# An antibody Fv against the Fe-S assembly protein IscX

Target, IscX from Planctomycetota: MTDTFHWLDVQRIAEELNDTHPDLDPLHVNFVDLKNMVMNLEGFEEQPGHPVNERILEAIQQHWIEERDG

Starting antibody: VH: QVQLQQWGAGLLKPSETLSLTCAVYGGSISGDKLSWIRQPPGKGLEWIGEIYPSGNTNYNPSLKSRVTMSVDTSKNQFSLKVSSVTAADTAVYFCARTNLDDAEDTVWGKGTTVTVSS VL: QSVLTQPPSASGTPGQRVSISCSGSSSSIGSKAVWWYQQLPGTAPKLLIFFNKYRPSGVPDRFSGSKSGTSASLAISGLRSEDEADYYCAADEKDLVVWVFGTGTKVTVL

In silico complex, binder last:
């Protein structure tokens, strides 16, 4: 276990989503799919006390759009 | 197409509680971010707060001690209460909602004018 | 305390291009998406731009948004009299704790 990240690591999550899903439009990924995609990222591990919520999913989406546009 | 209708008492005395309700038509609110925004006469927009489908809330820190938002999903409605009002709370109050799965689907209510007598 | 600063006014003649700035910080525009709202006189605001640059269905392509560093910009090309309105930017602040509207810009068509 060398490099892990969790729900509050929104910039890291966005970078991983952009790398693993280059053909998806982040603008139109619904939150159920977004949550599942994050949970399937290699190195992603939930932490007690850092549960997902809608505000975190919005932040991930915002950062992912920025990664796609950058 | 989603539409919002809002209502509530428009004239209050100092120390009363402002109570406004917003109904959503043309779609369920279960996946939406629900917000209240106000605009004092001749001034800009001020965010009051938001509530998410989970029940998570965030309130403007300057108002937080006096503000409560709630949702009634069975009526497809959400509400705002502002306690201990003063003349500074005189404004047009807007409800708004954003579909979290499709942010371009963002709709505002027409506004409710609230006047707090001096 | 965090503020999204806009010029109080902007003007142009029909057909011209008008740009409106929205200045924020690294914790707002620098790391968060920017939204733009149009408020025609006597009406509720309407979403004009979301996620920095995307237009909702029905918004003409003469409205465009951009973001660079800690500043965002709304441009109106081919200015028309119906564009006379107040324009507000908005973004999250303080790690998603506070939503903030910009100070507002009144656009006048001369």
């Amino acid at each position: 276990m060398t490099d892990t990240f969790h729900w509050l690591d929104v910039q890291r999550i966005a970078e991983e989503l952009n790398d693993t899903h280059p053909d998806l439009d982040p603008l139109h990924v619904n939150f159920v799919d977004l949550k599942n995609m994050v949970m399937n990222l290699e190195g992603f591990e939930e932490q007690p006390g850092h549960p997902v919520n809608e505000r975190i999913l919005e932040a991930i989406q915002q950062h992912w759009i920025e990664e796609r546009d950058g | 197409q989603v539409q919002l209708q809002q209502w509530g008492a428009g004239l209050l005395k100092p120390s009363e509680t402002l109570s406004l309700t917003c109904a959503v038509y043309g779609g369920s609110i279960s996946g939406d971010k629900l917000s209240w925004i106000r605009q004092p006469p001749g001034k800009g927009l001020e965010w009051i707060g938001e509530i998410y489908p989970s029940g998570n809330t965030n309130y403007n820190p300057s108002l937080k001690s006096r503000v409560t938002m709630s949702v009634d999903t069975s009526k497809n409605q959400f509400s705002l209460k502002v306690s201990s009002v003063t003349a500074a709370d005189t404004a047009v109050y807007f409800c708004a909602r954003t579909n979290l799965d499709d942010a371009e689907d963002t709709v505002w209510g027409k506004g409710t004018t609230v006047t707090v007598s001096s | 305390q965090s503020v999204l600063t806009q010029p109080p006014s902007a003007s142009g003649t029909p057909g011209q291009r008008v740009s409106i700035s929205c200045s924020g910080s690294s914790s707002s525009i620098g790391s968060k998406a920017v939204w733009w709202y149009q408020q025609l006189p006597g009406t509720a605001p309407k979403l004009l731009i979301f996620f920095n640059k995307y237009r909702p269905s029905g918004v003409p392509d003469r409205f465009s948004g951009s973001k660079s560093g800690t500043s965002a910009s709304l441009a109106i090309s081919g200015l028309r009299s119906e564009d006379e309105a107040d324009y507000y930017c908005a973004a999250d602040e303080k790690d998603l704790v506070v939503w903030v509207f910009g100070t507002g810009t009144k656009v006048t068509v001369l």

The site is largely helical, running from about Glu54 to Asp69, with a neighbouring stretch from Leu27 to Phe31. It mixes acidic and hydrophobic side chains with the positive charge of Arg55. All structures and outcomes here are predicted, and none rests on a binding measurement.

Antibody residues carry H: or L: for the heavy or light chain, and target residues have no prefix. Numbering is sequential along each chain. Each round makes one substitution in the parent, the best design so far.

## The light chain's CDR-L2

What does leucine in place of L:Phe51 do?

The variant is far less likely to bind, by the model. In the parent, the phenyl ring lies against Leu27, Gln62 and Ile65, linking the loop and helical parts of the site. Leucine is hydrophobic too, but may be too small to cover that surface. The variant has no reliable pose against which to check this idea.

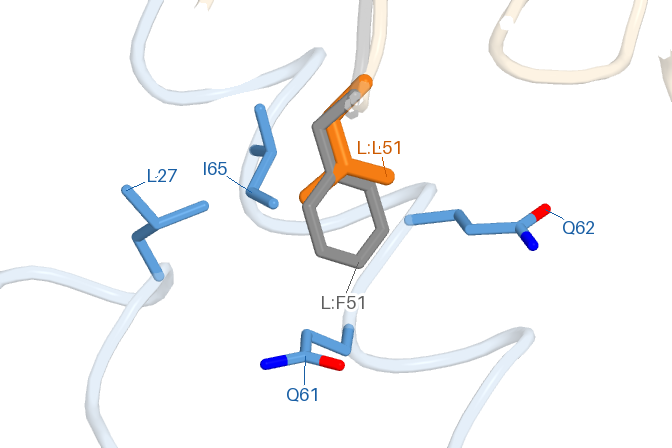
Leucine (orange) in place of L:Phe51 (gray), overlaid on the parent's pose, with target residues Leu27, Gln61, Gln62 and Ile65 (blue). Each close-up shows one of several predicted models, with close polar atoms joined by dashes; some don't hold up in repeat predictions, and the text doesn't count them.

How does the design fare with serine in place of L:Tyr54?

It is expected to be a much weaker binder. The tyrosine rests on Leu27 and hydrogen-bonds to Asp69. The variant's placement is uncertain, but serine keeps a hydroxyl while giving up the ring and its reach, so it probably cannot serve both partners. The parent stays.

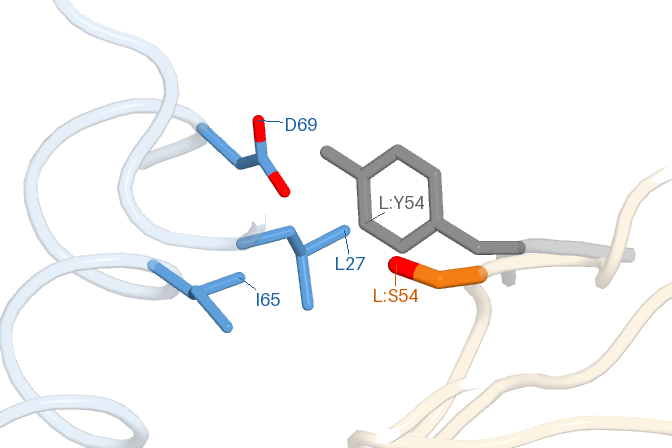
Serine in place of L:Tyr54, with Leu27, Ile65 and Asp69.

## Around Arg55 and Gln62

What follows from arginine in place of H:Asn58, in CDR-H2?

Binding becomes far less likely, by the model. The asparagine only grazes Arg55, so there is little contact to lose. No dependable pose emerges for the variant, although a long, positive side chain beside Arg55 could plausibly crowd or repel it.

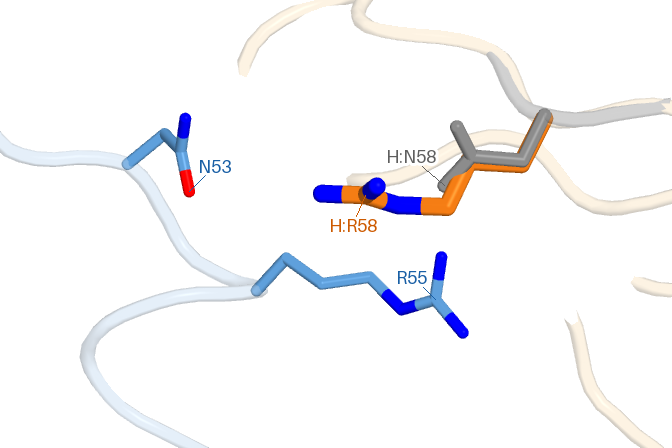
Arginine in place of H:Asn58, overlaid on the parent's pose, with Asn53 and Arg55.

And asparagine in place of L:Ala33, in CDR-L1?

A weaker binder is expected. Alanine makes only marginal contact with Gln62. A larger, polar side chain may not fit the space, but the variant cannot be placed with confidence, so this remains an inference.

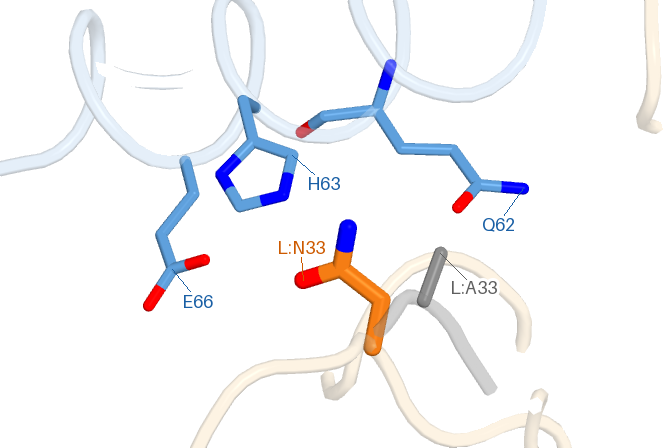
Asparagine in place of L:Ala33, with Gln62, His63 and Glu66.

What is the effect of isoleucine in place of H:Glu50, in CDR-H2?

By the model, this variant is much less likely to bind. The glutamate forms a salt bridge with Arg55, which an uncharged hydrocarbon side chain cannot do. The new pose is unresolved, but depriving Arg55 of an acidic partner is the likely cost. The starting design remains the parent.

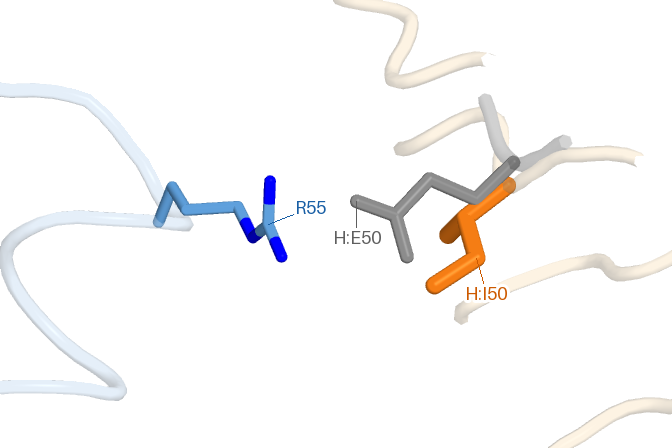
Isoleucine in place of H:Glu50, overlaid on the parent's pose, with Arg55.

## The two CDR3 loops

What happens with phenylalanine in place of H:Asp101, in CDR-H3?

The design is expected to be a weaker binder. Aspartate sits against Asn30 and hydrogen-bonds to the backbone of Phe31. A phenyl ring adds bulk and has no oxygen to accept that bond, which may explain the decline, though the variant's own contacts are uncertain.

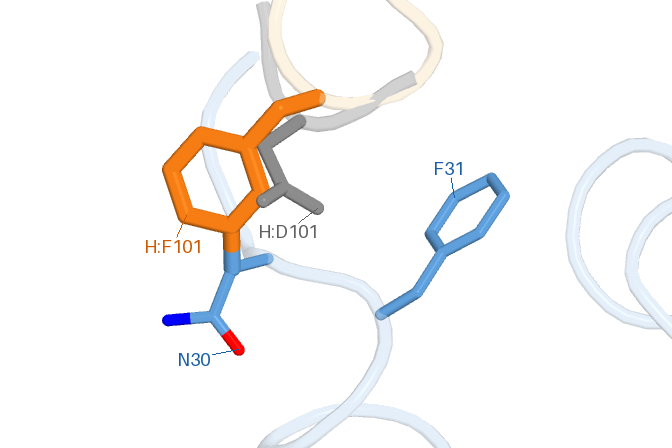
Phenylalanine in place of H:Asp101, with Asn30 and Phe31.

What about glutamine in place of H:Asp101?

The predicted chance of binding is about the same. Glutamine still lies against Asn30 and bonds to its backbone instead of that of Phe31. Elsewhere, L:Ser31 gains a backbone hydrogen bond with His63. One polar arrangement seems to stand in for another, and the parent keeps its aspartate.

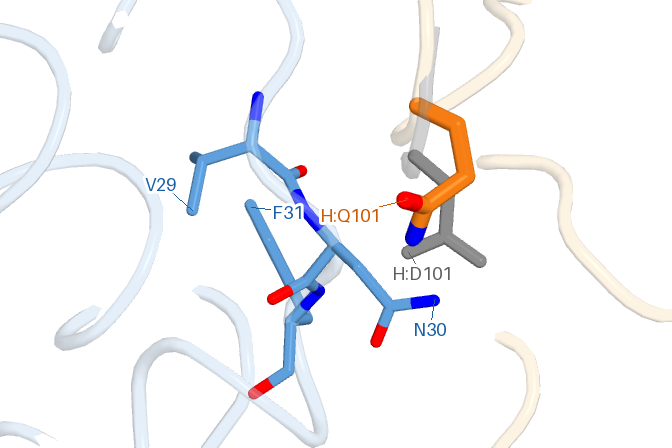
Glutamine in place of H:Asp101, with Val29, Asn30 and Phe31.

How does threonine in place of L:Val98, in CDR-L3, compare with the parent?

It is far more likely to bind, by the model, and becomes the new parent. Both residues merely brush Arg55, so direct contact does not explain the gain. Hydrogen bonds appear elsewhere: H:Asp101 with Asn30, and backbone bonds linking L:Ala33 with Gln62 and L:Val97 with Arg55. Meanwhile L:Leu96 stops packing against Arg55. Threonine resembles valine in shape but carries a hydroxyl, which may help the loop settle differently.

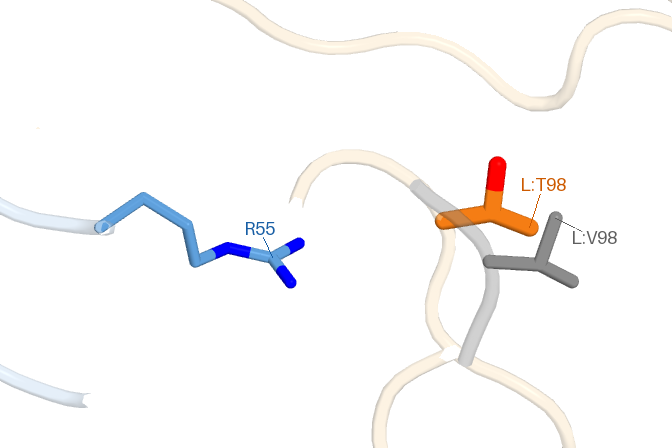
Threonine in place of L:Val98, with Arg55.

## Along the helix and the Asn30 loop

With L:Thr98 in the parent, what does leucine in place of L:Phe51 do?

Once again, a much weaker binder is expected. Here phenylalanine contacts Leu27, Gln61, Gln62 and Ile65, whereas leucine reaches only Gln62 and Ile65. The hydrogen bonds from H:Asp101 to Asn30 and from L:Asp92 to Gln62 disappear, and H:Lys33 comes close to the like charge of Arg55. The broad ring appears to help position the whole interface.

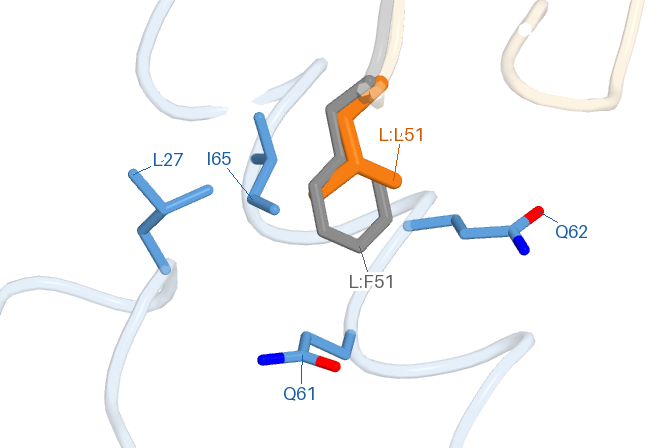
Leucine in place of L:Phe51, with Leu27, Gln61, Gln62 and Ile65.

What comes of valine in place of H:Tyr52, in CDR-H2?

The modelled likelihood of binding falls sharply. Tyrosine lies across Glu54, Arg55 and Glu58 and hydrogen-bonds to the latter two. The short, nonpolar valine retains only the contact with Glu54. L:Val97 also loses its backbone bond with Arg55, and H:Lys33 again nears that arginine. This charged patch seems to suit a ring with a polar tip.

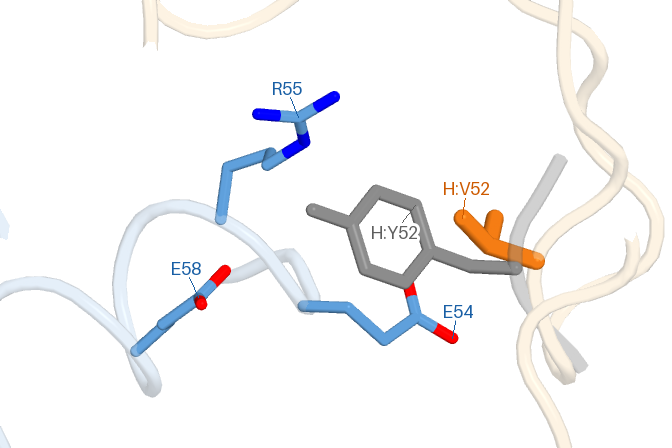
Valine in place of H:Tyr52, with Glu54, Arg55 and Glu58.

How does the round with proline in place of H:Asp101 turn out?

The variant is far less likely to bind, by the model. Proline touches Val29, Asn30 and Phe31 and makes a backbone hydrogen bond with Gln61. However, the aspartate's bonds to Asn30 and Phe31 are gone, as is the bond from L:Asp92 to Gln62. Wider packing apparently cannot replace a polar side chain here, and proline may also constrain the loop.

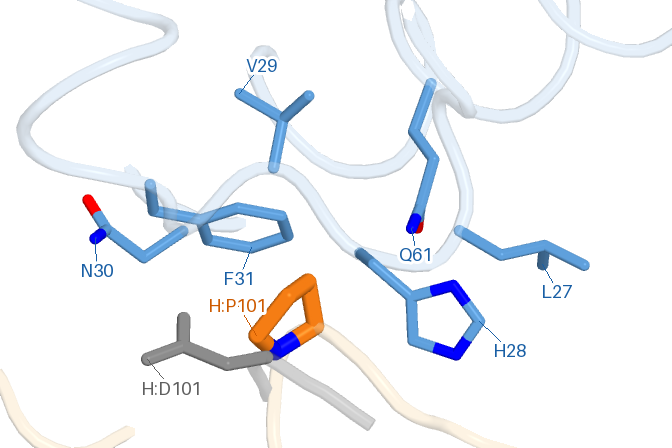
Proline in place of H:Asp101, with Leu27 through Phe31 and Gln61.

What does glycine in place of H:Pro53, in CDR-H2, bring?

The result is expected to be a stronger binder, and it takes over as parent. Proline scarcely meets Glu54, and glycine has no persistent target contact. Around it, H:Asn56 gains a hydrogen bond to Glu54 and H:Lys33 packs against Glu58, while H:Tyr52 loses its packing with Arg55 and H:Ser54 its backbone bond with Glu54. A more flexible backbone may let the neighbours fit the acidic patch better.

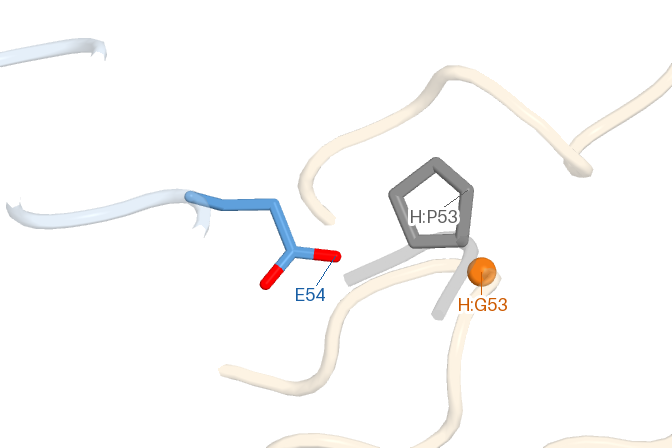
Glycine in place of H:Pro53, with Glu54.

## CDR-L1 and the CDR3 loops

What is the outcome of histidine in place of L:Asp92, in CDR-L3?

By the model, binding is much less likely. Aspartate forms both a salt bridge with Arg55 and a hydrogen bond with Gln62. Histidine is bulkier and lacks the negative charge, so it probably cannot fill that double role. The variant yields no trustworthy pose.

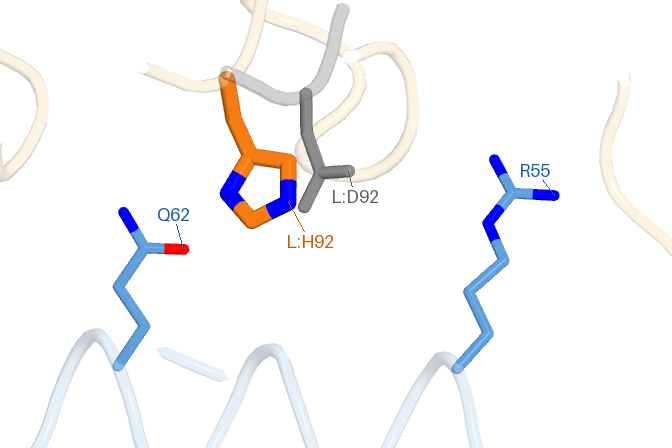
Histidine in place of L:Asp92, with Arg55 and Gln62.

How does phenylalanine in place of L:Lys32, in CDR-L1, fare?

This design is more likely to bind, by the model, and is carried forward. Lysine only skims Gln62 and Glu66, while the ring settles against Ala59 and Gln62. L:Ser31 gains a backbone hydrogen bond with His63, though L:Phe51 loses its packing with Leu27. The small side chain of Ala59 plausibly leaves a surface that a flat ring can cover.

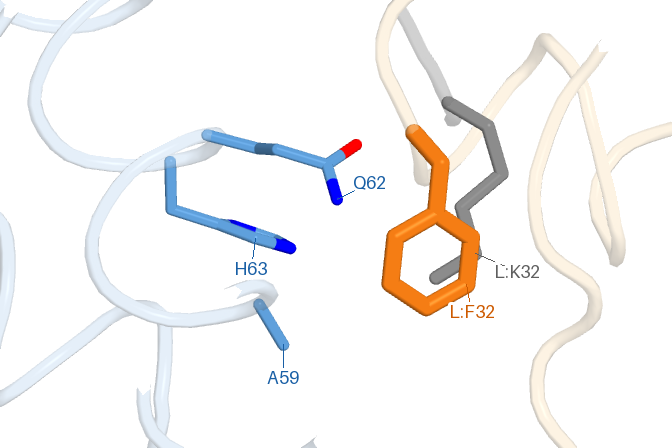
Phenylalanine in place of L:Lys32, with Ala59, Gln62 and His63.

What about valine in place of L:Leu96, in CDR-L3?

It is expected to give a weaker binder. Leucine lightly touches Leu8, Arg55, Ile56 and Ala59, and the shorter valine keeps no lasting contact. Several faint contacts may together be worth having, and leucine stays.

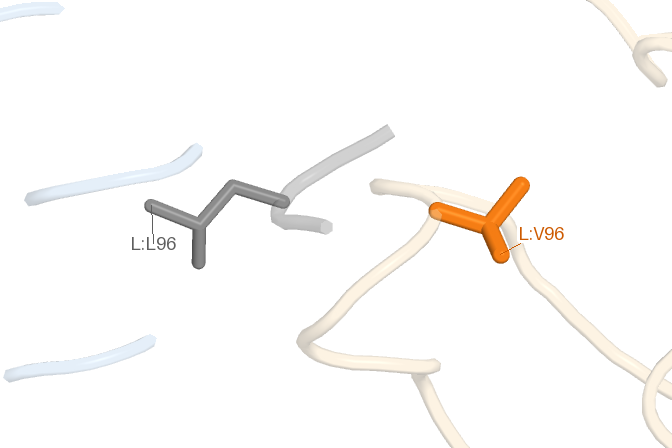
Valine in place of L:Leu96, with the parent overlaid on the new pose and no target residue near enough to draw.

Where does asparagine in place of H:Asp101 leave the design?

It is about as likely to bind as the parent, by the model. Asparagine keeps the packing against Asn30 and the bond to the Phe31 backbone, though not the hydrogen bond to Asn30. Together with the glutamine round, this suggests that hydrogen bonding to the target's backbone matters more here than charge. Aspartate is retained.

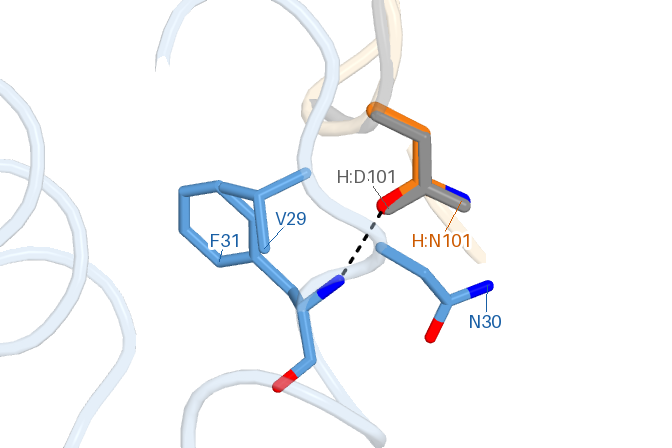
Asparagine in place of H:Asp101, with Val29, Asn30 and Phe31.

What results from threonine in place of L:Asp92?

A far weaker binder is expected. Threonine hardly reaches Arg55, and both the salt bridge and the bond to Gln62 are lost. L:Phe32 shifts from Ala59 to His63 and L:Phe51 regains Leu27, without making up the difference. Since histidine also fares badly, the carboxylate is probably what counts.

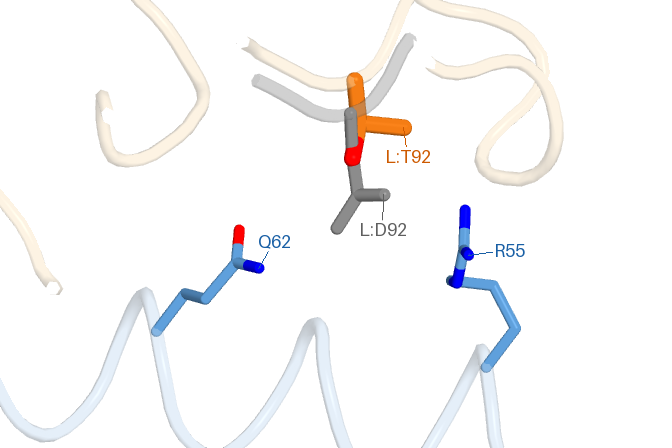
Threonine in place of L:Asp92, with Arg55 and Gln62.

And proline in place of L:Thr98?

Binding is less likely, by the model, so threonine stays. Proline makes a backbone hydrogen bond with Arg55, which threonine only brushes, but the bond between L:Ser31 and His63 is lost. This exchange does not clearly explain the result; proline's rigidity or the missing hydroxyl may be responsible.

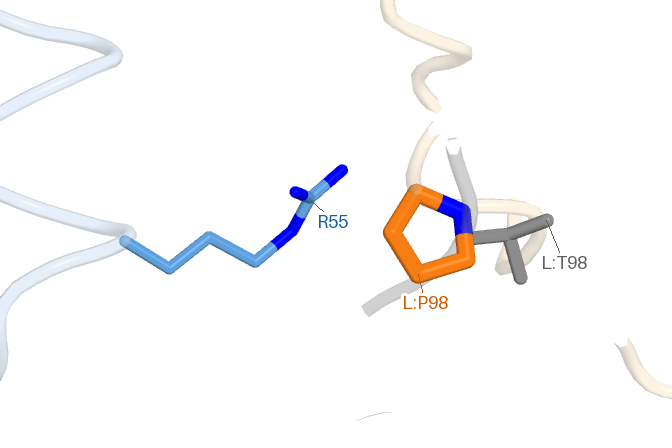
Proline in place of L:Thr98, with Arg55.

## The whole interface

The best design overall has threonine in place of L:Val98, glycine in place of H:Pro53 and phenylalanine in place of L:Lys32. By the model, it is far more likely to bind than the starting antibody, and its interface is predicted with confidence.

Its sequence: VH: QVQLQQWGAGLLKPSETLSLTCAVYGGSISGDKLSWIRQPPGKGLEWIGEIYGSGNTNYNPSLKSRVTMSVDTSKNQFSLKVSSVTAADTAVYFCARTNLDDAEDTVWGKGTTVTVSS VL: QSVLTQPPSASGTPGQRVSISCSGSSSSIGSFAVWWYQQLPGTAPKLLIFFNKYRPSGVPDRFSGSKSGTSASLAISGLRSEDEADYYCAADEKDLVTWVFGTGTKVTVL

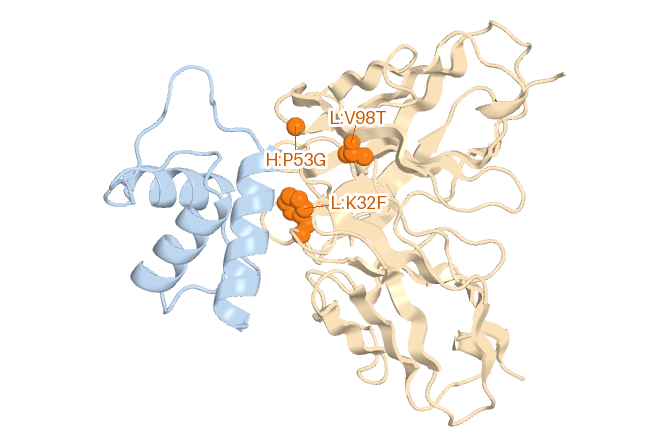
The final complex, with the target pale blue, the antibody pale orange and the side chains that differ from the start as orange spheres.

The predictions favor acidic partners for Arg55 at H:Glu50 and L:Asp92. They also favor aromatic rings: H:Tyr52 against Glu54 and Glu58, L:Phe32 over Ala59 and Gln62, L:Phe51 against Gln61, Gln62 and Ile65, and L:Tyr54 at Leu27 and Asp69. H:Lys33, L:Lys67 and L:Lys53 form modelled salt bridges with Glu58, Glu66 and Asp69, respectively, though no round tests them.

At H:Asp101, a side chain able to hydrogen-bond to the target's backbone is preferred, whether acid or amide. H:Gly53, L:Leu96 and L:Thr98 are favored despite little or no direct contact. The predictions weigh against shrinking the interface rings, removing the acids beside Arg55, placing arginine at H:Asn58, enlarging L:Ala33 to asparagine, and putting phenylalanine or proline at H:Asp101 or proline at L:Thr98.